# Nanobody mutations against a lysidine synthase substrate-binding domain

The nanobody covers a largely hydrophobic surface formed by the target's N-terminal strand, a short helical turn and loop, and one face of the following helix, where an arginine stands among alanine, valine and leucine side chains. The target is a tRNA(Ile)-lysidine synthase substrate-binding domain-containing protein from Cellulomonadaceae.

Target sequence: MVVDVRVLAGALDAVRRRALRLAAVQAGCPAGSLHRVHVLALDALVVDWHGQGPVDLPGGVAARRACGRLFLGPAGPEHDGRQER

Starting nanobody: EVQLVESGGGLVQAGESLRLSCAASGSISNVLFMGWYRQPPGKQREGVAAIDVEGFTAYAESVKGRFAISKANAKNTVYLQMNSLRPEDTAVYYCKVAKVSRAYWGQGTQVTVSS

The predicted pose of the binder on its target:
């Protein structure tokens, strides 16, 4: 799932956050597990960007911002730091 | 390739009403929300009202209780009913359709409210 950040910039907070929730559900988040804390962390990638790393979302989904776009999709393996070498 | 045609702007007296319309044509798949923005003279463009694909509506605090956004899905049209207009509502009003990959904007319609 890829969302252009400029689509969401300047939008009213409530509709922006609902759009981000819908994008996260479409990317594989279980709707029942997606809470306000996840939506606000996701929203910070849009309205409070300062180069922060990926946001972990329910259902093995992660969101990251790069080049003015949000990428939402399956997280890489949760690593204990060993098997990715 | 969404085309937006706005209508309904004009000059009115304070306290009067206007209804803006925005007809969307072209591909409307993957729409996140539609809405109205305004740019007052000498100010930045600001969000006024929005409606999402589930029918949820949101409003700027300055227009709550006076403006109402609605849509007619069969016509791919979004409306803004503006009641109890004030001089500070004077602006160019723009329709927006927000799709996942980009936003589409109308050309804008002038609303002028005289005291």
């Amino acid at each position: 799932m890829v969302v252009d950040v400029r689509v969401l910039a300047g939008a009213l907070d409530a509709v922006r956050r609902r759009a981000l929730r819908l994008a996260a559900v479409q990317a594989g988040c279980p709707a029942g597990s997606l809470h306000r804390v996840h939506v606000l962390a996701l929203d910070a990638l849009v309205v409070d960007w300062h180069g922060q790393g990926p946001v972990d979302l329910p259902g093995g989904v992660a969101a990251r911002r790069a080049c003015g776009r949000l990428f939402l999709g399956p997280a890489g393996p949760e690593h204990d730091g060993r098997q990715e070498r | 390739e969404v085309q937006l045609v706005e209508s309904g702007g004009g000059l009115v007296q304070a306290g009067e009403s206007l209804r803006l319309s925005c007809a969307a044509s072209g591909s409307i798949s993957n729409v996140l929300f539609m809405g109205w923005y305004r740019q007052p003279p000498g100010k930045q463009r600001e969000g006024v009202a929005a409606i999402d694909v589930e029918g949820f509506t949101a409003y700027a605090e300055s227009v709550k209780g006076r403006f109402a956004i609605s849509k007619a899905n069969a016509k791919n049209t979004v409306y803004l009913q503006m009641n109890s207009l004030r001089p500070e509502d004077t602006a160019v009003y723009y329709c927006k359709v927000a799709k996942v990959s980009r936003a589409y904007w109308g050309q804008g319609t002038q609303v002028t409210v005289s005291s």

Residues are numbered sequentially along each chain, not by an antibody scheme. Every structure and effect here is computed, and no binding has been measured. Each variant is built on, and compared with, the current lead, the best design up to that point.

## 1. Phe56→Glu

Applied to the starting binder, Phe56→Glu is predicted to be detrimental to binding. In CDR2, the phenylalanine ring lies against Ala14 and Arg18 of the target helix. Glutamate still touches Arg18 but gives up Ala14, and despite its charge it forms no salt bridge. The mutation is not kept.

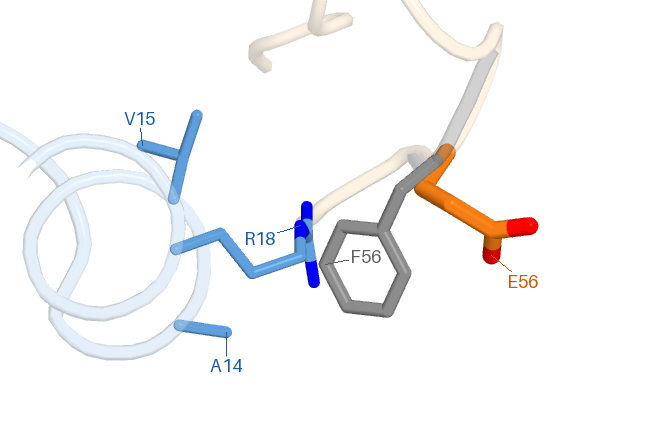
Phe56→Glu beside target Ala14, Val15 and Arg18, with the old side chain gray, the new one orange and target residues blue. Dashes in these pictures mark polar contacts in a single prediction; a bond that most other predictions lack is treated as absent in the text.

## 2. Phe56→Val

Phe56→Val against the current lead: the predicted advantage goes to the lead. Valine is hydrophobic but short, and it too reaches Arg18 without Ala14. Lost coverage of the helix may therefore matter even when no charge is introduced.

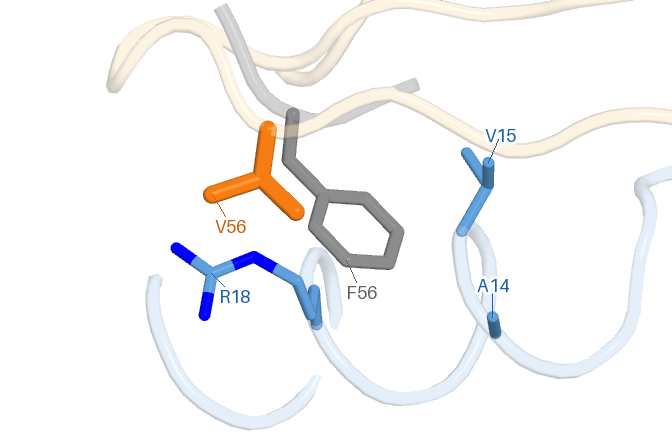
Phe56→Val beside target Ala14, Val15 and Arg18.

## 3. Phe56→Ile

Bearing Phe56→Ile, the binder is expected to hold the target less strongly. The extra carbon relative to valine does not recover Ala14, leaving only Arg18. A flat ring seems to span this stretch of helix better than a branched chain, and Phe56 stays.

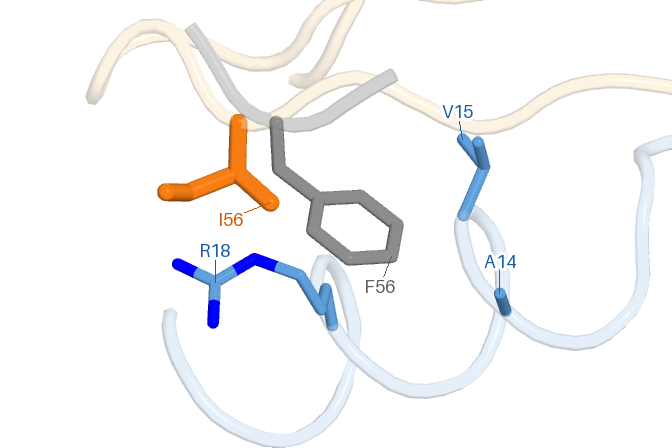
Phe56→Ile beside target Ala14, Val15 and Arg18.

## 4. Glu54→Tyr

The computed effect of Glu54→Tyr on binding is essentially null. This CDR2 glutamate forms a salt bridge with the target's Arg18, whereas tyrosine rests against the target's Leu22. The new hydrophobic contact may offset the lost charge pair. With no net gain, Glu54 remains.

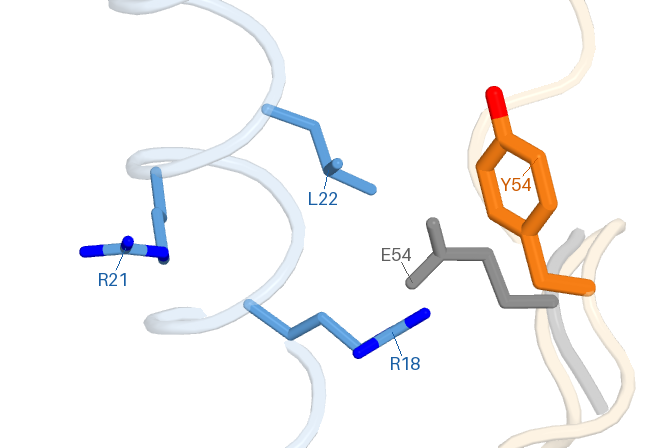
Glu54→Tyr near target Arg18, Arg21 and Leu22.

## 5. Val53→Asn

For Val53→Asn, predicted affinity is about unaltered. Val53, in CDR2, only grazes the target's Leu22, and asparagine finds no lasting partner. Elsewhere, the binder's Val100 loses its contact with target Val3. Valine probably contributes little at position 53, but the lead is unchanged.

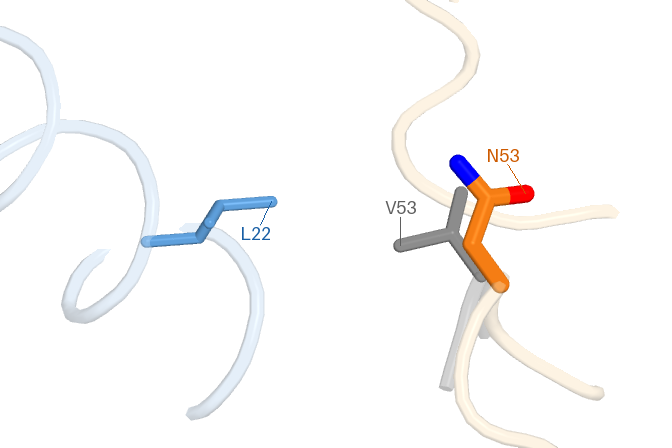
Val53→Asn near target Leu22.

## 6. Leu32→Phe and Val100→Arg

Relative to the current lead, Leu32→Phe and Val100→Arg together make a better predicted binder. In CDR1, Leu32 touches only the target's Ala19, while phenylalanine reaches Val3, Leu8, Ala19 and Leu22, bridging the hydrophobic side chains between strand and helix.

In CDR3, arginine preserves valine's contacts with target Met1 and Val3 and its backbone-to-backbone hydrogen bond with Asp4, and adds a hydrogen bond to Gln26. Either mutation could help, and this variant cannot divide the credit. Both pass into the new lead.

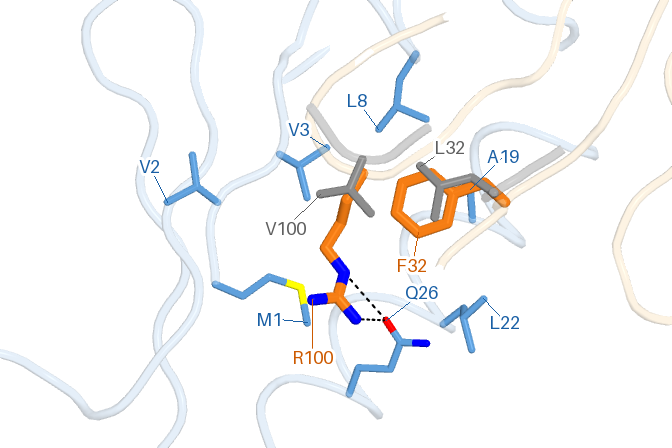
Leu32→Phe and Val100→Arg with target Met1, Val2, Val3, Leu8, Ala19, Leu22 and Gln26.

## 7. Phe56→Val

Applied to this lead, Phe56→Val is predicted to be roughly neutral. The ring here covers target Ala14, Val15 and Arg18, and valine keeps only Arg18. The same mutation was costly in the starting design, and the local contacts do not explain the difference; better anchoring elsewhere may cushion the loss. Phe56 is retained.

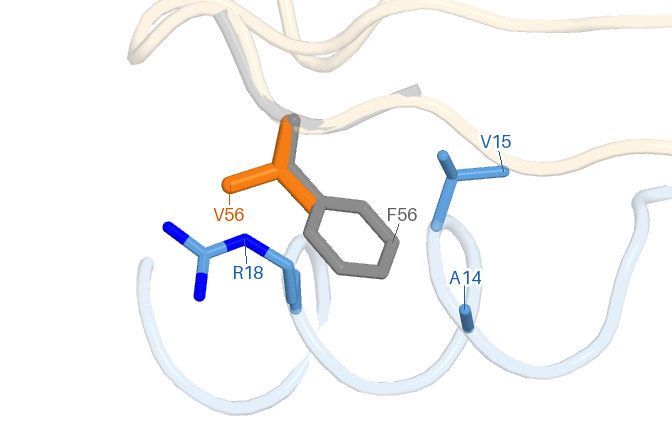
Phe56→Val beside target Ala14, Val15 and Arg18.

## 8. Ala98→Ser

Ala98→Ser against the current lead: the lead has the edge in predicted binding. This CDR3 alanine just brushes the target's Val7, and serine hydrogen-bonds to that residue's backbone. The binder's Phe33 also gains contact with target Leu8, and its Lys96 bonds to the backbone of target Ala9.

These gains do not account for the decline. One possibility is that taking the hydroxyl out of water costs more than its new bond repays. Alanine stays.

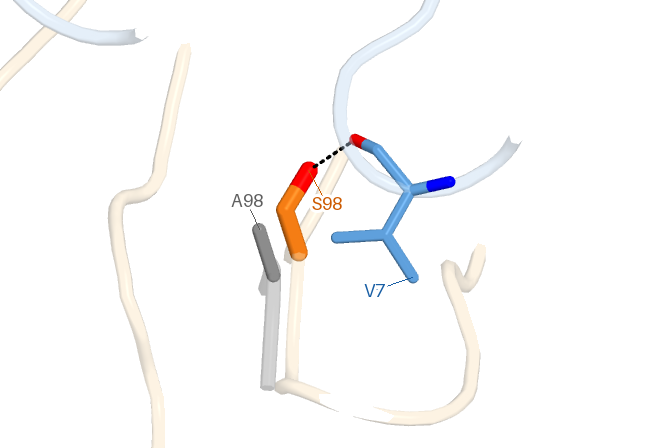
Ala98→Ser beside target Val7.

## 9. Phe56→Asp

With Phe56→Asp, the binder is modelled as binding less strongly. Aspartate touches the target's Arg18 but abandons Ala14 and Val15, and the binder's Glu54 loses its salt bridge to Arg18. Another carboxylate beside the binder's Asp52 and Glu54 may crowd negative charge around the arginine. The mutation is dropped.

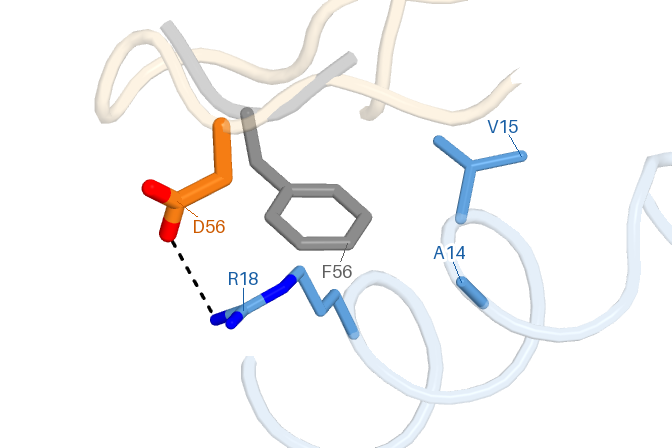
Phe56→Asp beside target Ala14, Val15 and Arg18.

## 10. Arg100→Ile

The predicted effect of Arg100→Ile on binding is unfavorable. Isoleucine keeps contact with target Met1 but loses Val3, the hydrogen bond to Gln26 and the backbone pairing with Asp4. A side-chain swap can thus disturb a main-chain bond, perhaps by shifting how CDR3 sits along the strand. The lead keeps arginine.

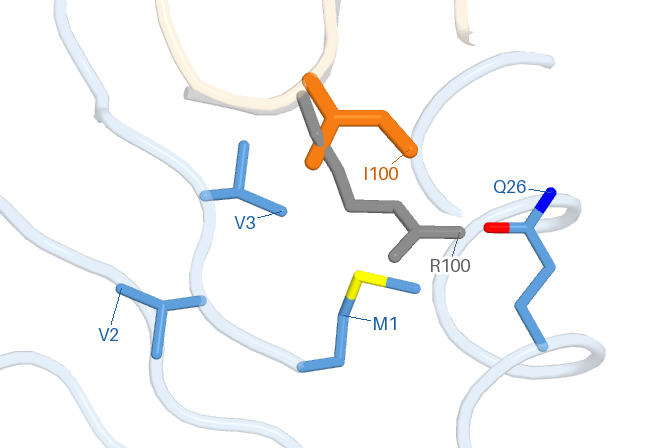
Arg100→Ile near target Met1, Val2, Val3 and Gln26.

## 11. Val53→Phe

For Val53→Phe, predicted affinity is improved. Where valine only skims the target's Leu22, the larger ring settles against it, although the binder's Phe33 loses contact with target Ala19. Since asparagine made little difference here, the gain plausibly comes from having enough nonpolar bulk to reach the leucine. This variant becomes the lead.

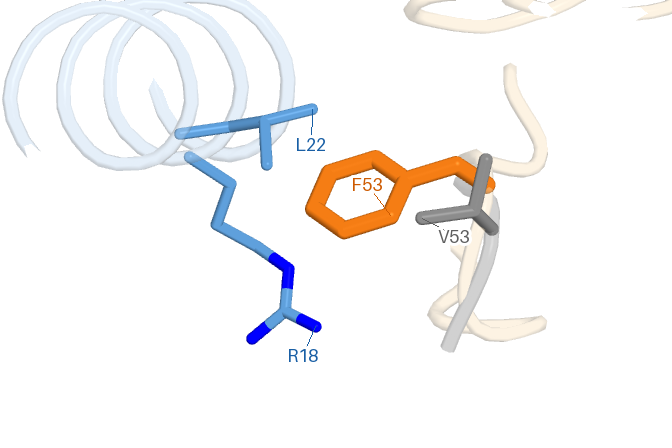
Val53→Phe near target Arg18 and Leu22.

## 12. Asp52→Val and Phe56→Tyr

Relative to the current lead, Asp52→Val with Phe56→Tyr makes a far poorer predicted binder. In the lead, Asp52 of CDR2 lies against the target's Arg18 and forms a salt bridge with it, while Phe56 covers Ala14 and Arg18. The variant cannot be placed reliably on the target, so its contacts cannot be read.

Removing the arginine's charge partner is a plausible cause, but the tyrosine hydroxyl could also interfere, and neither mutation is tested alone. Both are discarded.

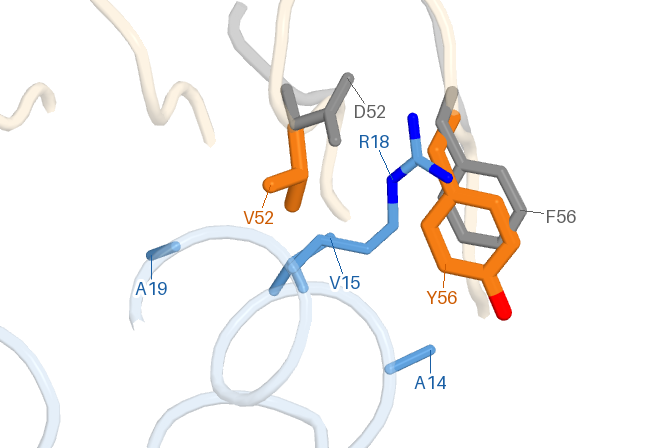
Asp52→Val and Phe56→Tyr laid onto the earlier design's pose, with target Ala14, Val15, Arg18 and Ala19.

## 13. Arg100→Pro

Applied to the current lead, Arg100→Pro is predicted to be beneficial. In this lead, arginine touches target Met1, Val2 and Val3 and pairs with the Asp4 backbone, but no longer bonds to Gln26. Proline retains only Met1 and the Asp4 pairing, which must use its carbonyl because proline has no backbone NH.

The contacts alone do not explain the gain. Proline's ring may hold CDR3 in a shape suited to the pairing that isoleucine lost. Pro100 is carried forward.

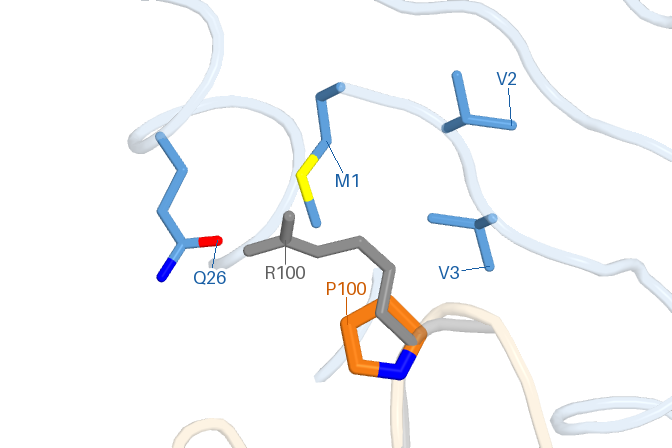
Arg100→Pro near target Met1, Val2, Val3 and Gln26.

## 14. Phe33→Tyr

Phe33→Tyr against the current lead: the prediction favors the lead. Both rings, in CDR1, lie against target Ala11 and Val15, and tyrosine adds a hydrogen bond to the Val7 backbone. As with serine at position 98, a new bond to this backbone accompanies a worse result. A hydroxyl may be costly to bury here, though the contacts do not establish that. Phe33 stays.

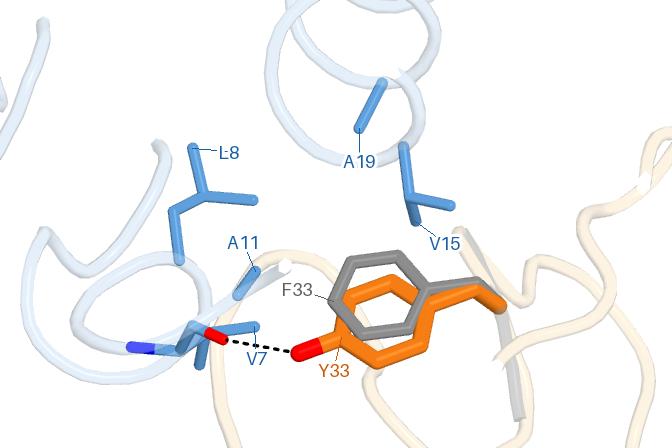
Phe33→Tyr among target Val7, Leu8, Ala11, Val15 and Ala19.

## 15. Phe56→Val

Carrying Phe56→Val, this lead is expected to bind with about the same strength. Valine again keeps target Arg18 while losing Ala14 and Val15. The ring appears less important in the later leads than in the starting design, but replacing it brings no benefit, so it remains.

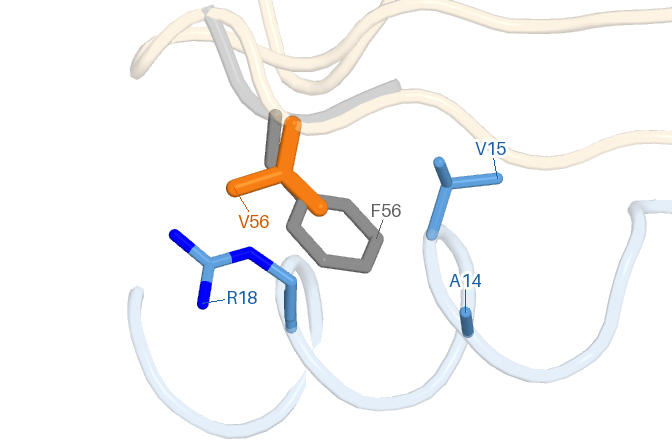
Phe56→Val beside target Ala14, Val15 and Arg18.

## 16. Ser101→Asp

The computed effect of Ser101→Asp on binding is negligible. Either residue at this CDR3 position makes only glancing contact with target Asp4 and Val7. An acid near Asp4 might be expected to repel it, but the position is probably too peripheral for that to matter. Serine is kept.

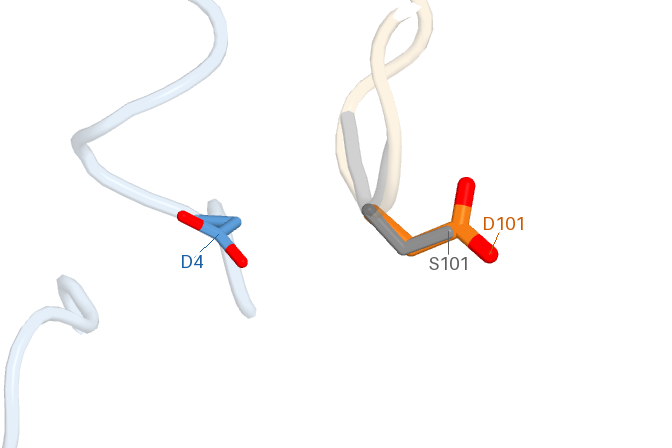
Ser101→Asp near target Asp4.

## 17. Phe32→Ser

For Phe32→Ser, predicted affinity is severely compromised. The ring spans target Met1, Val3, Leu8, Ala19 and Leu22, whereas serine scarcely reaches Ala19. The binder's Asp52 also stops nestling against target Arg18.

A small polar side chain presumably leaves the hydrophobic hollow unfilled. This isolates the importance of position 32, though it does not say how much phenylalanine gains over the original leucine. Phe32 stays.

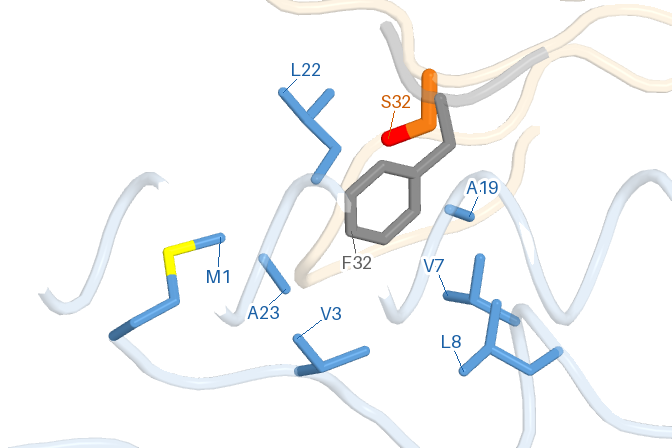
Phe32→Ser among target Met1, Val3, Val7, Leu8, Ala19, Leu22 and Ala23.

## 18. Lys99→Asn

Relative to the current lead, Lys99→Asn makes an equivalent predicted binder. Both CDR3 residues only graze the target's Val7. Elsewhere, the binder's Asn30 bonds to target Gln26, Phe32 meets Val7, and Lys96 bonds to the Ala9 backbone. These additions bring no clear advantage, and the mutation is not adopted.

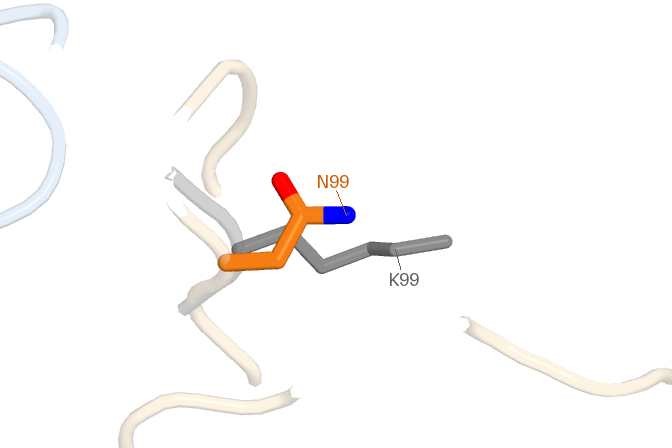
Lys99→Asn, with no target residue close enough to be drawn.

## 19. Arg102→Val

Applied to the current lead, Arg102→Val is predicted to be neutral. Arginine and valine alike sit at the fringe of the target's Val7. Changing both size and charge has little effect, suggesting that this CDR3 side chain carries little of the interface. The lead stands.

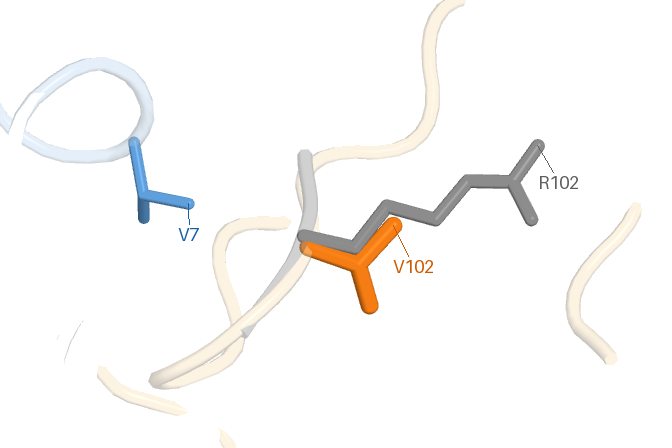
Arg102→Val near target Val7.

## What this target wants from a binder

The best design is the lead from variant 13, which differs from the start by Leu32→Phe, Val53→Phe and Val100→Pro. It is predicted to bind far better than the starting nanobody, and its interface is modelled with confidence.

Final nanobody: EVQLVESGGGLVQAGESLRLSCAASGSISNVFFMGWYRQPPGKQREGVAAIDFEGFTAYAESVKGRFAISKANAKNTVYLQMNSLRPEDTAVYYCKVAKPSRAYWGQGTQVTVSS

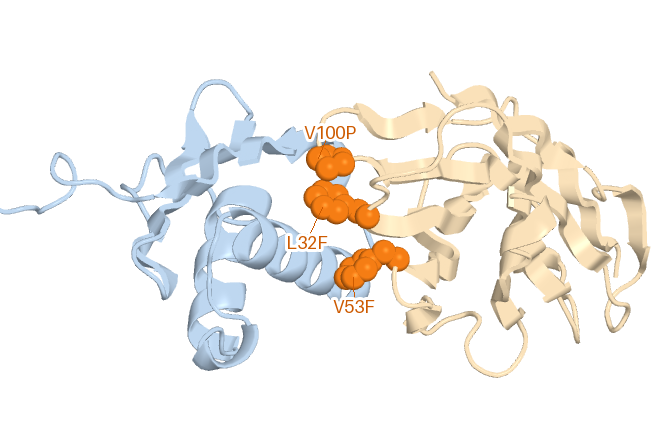
The final complex, with the target pale blue, the binder pale orange and side chains that differ from the start as orange spheres.

Above all, the predictions favor a large hydrophobic side chain at binder position 32, with phenylalanine filling the space among target Met1, Val3, Leu8, Ala19 and Leu22. Further rings cover the neighboring surface: Phe53 on Leu22, Phe33 on Ala11 and Val15, and Phe56 along Ala14, Val15 and Arg18. The binder's small Ala50 also meets Val15. Position 56 tolerates valine in the later leads, but nothing tried there beats phenylalanine.

The target's Arg18 is paired with the binder's Asp52 and Glu54. Glu54 can be traded for tyrosine in the starting design, while Asp52 is prudent to keep, although its role is never isolated. In CDR3, the predictions favor proline at position 100, touching target Met1 and pairing with the Asp4 backbone, while the binder's Lys96 bonds to the backbone of target Val7. Positions 99, 101 and 102 accept the substitutions tried.

The predictions argue against a small polar residue at 32, acids at 56, isoleucine at 100, and the combination of Val52 with Tyr56. They also disfavor added hydroxyls at 33 and 98, even though these form hydrogen bonds. On this surface, well-placed hydrophobic coverage and preserved backbone pairing appear to count for more than extra polar contacts.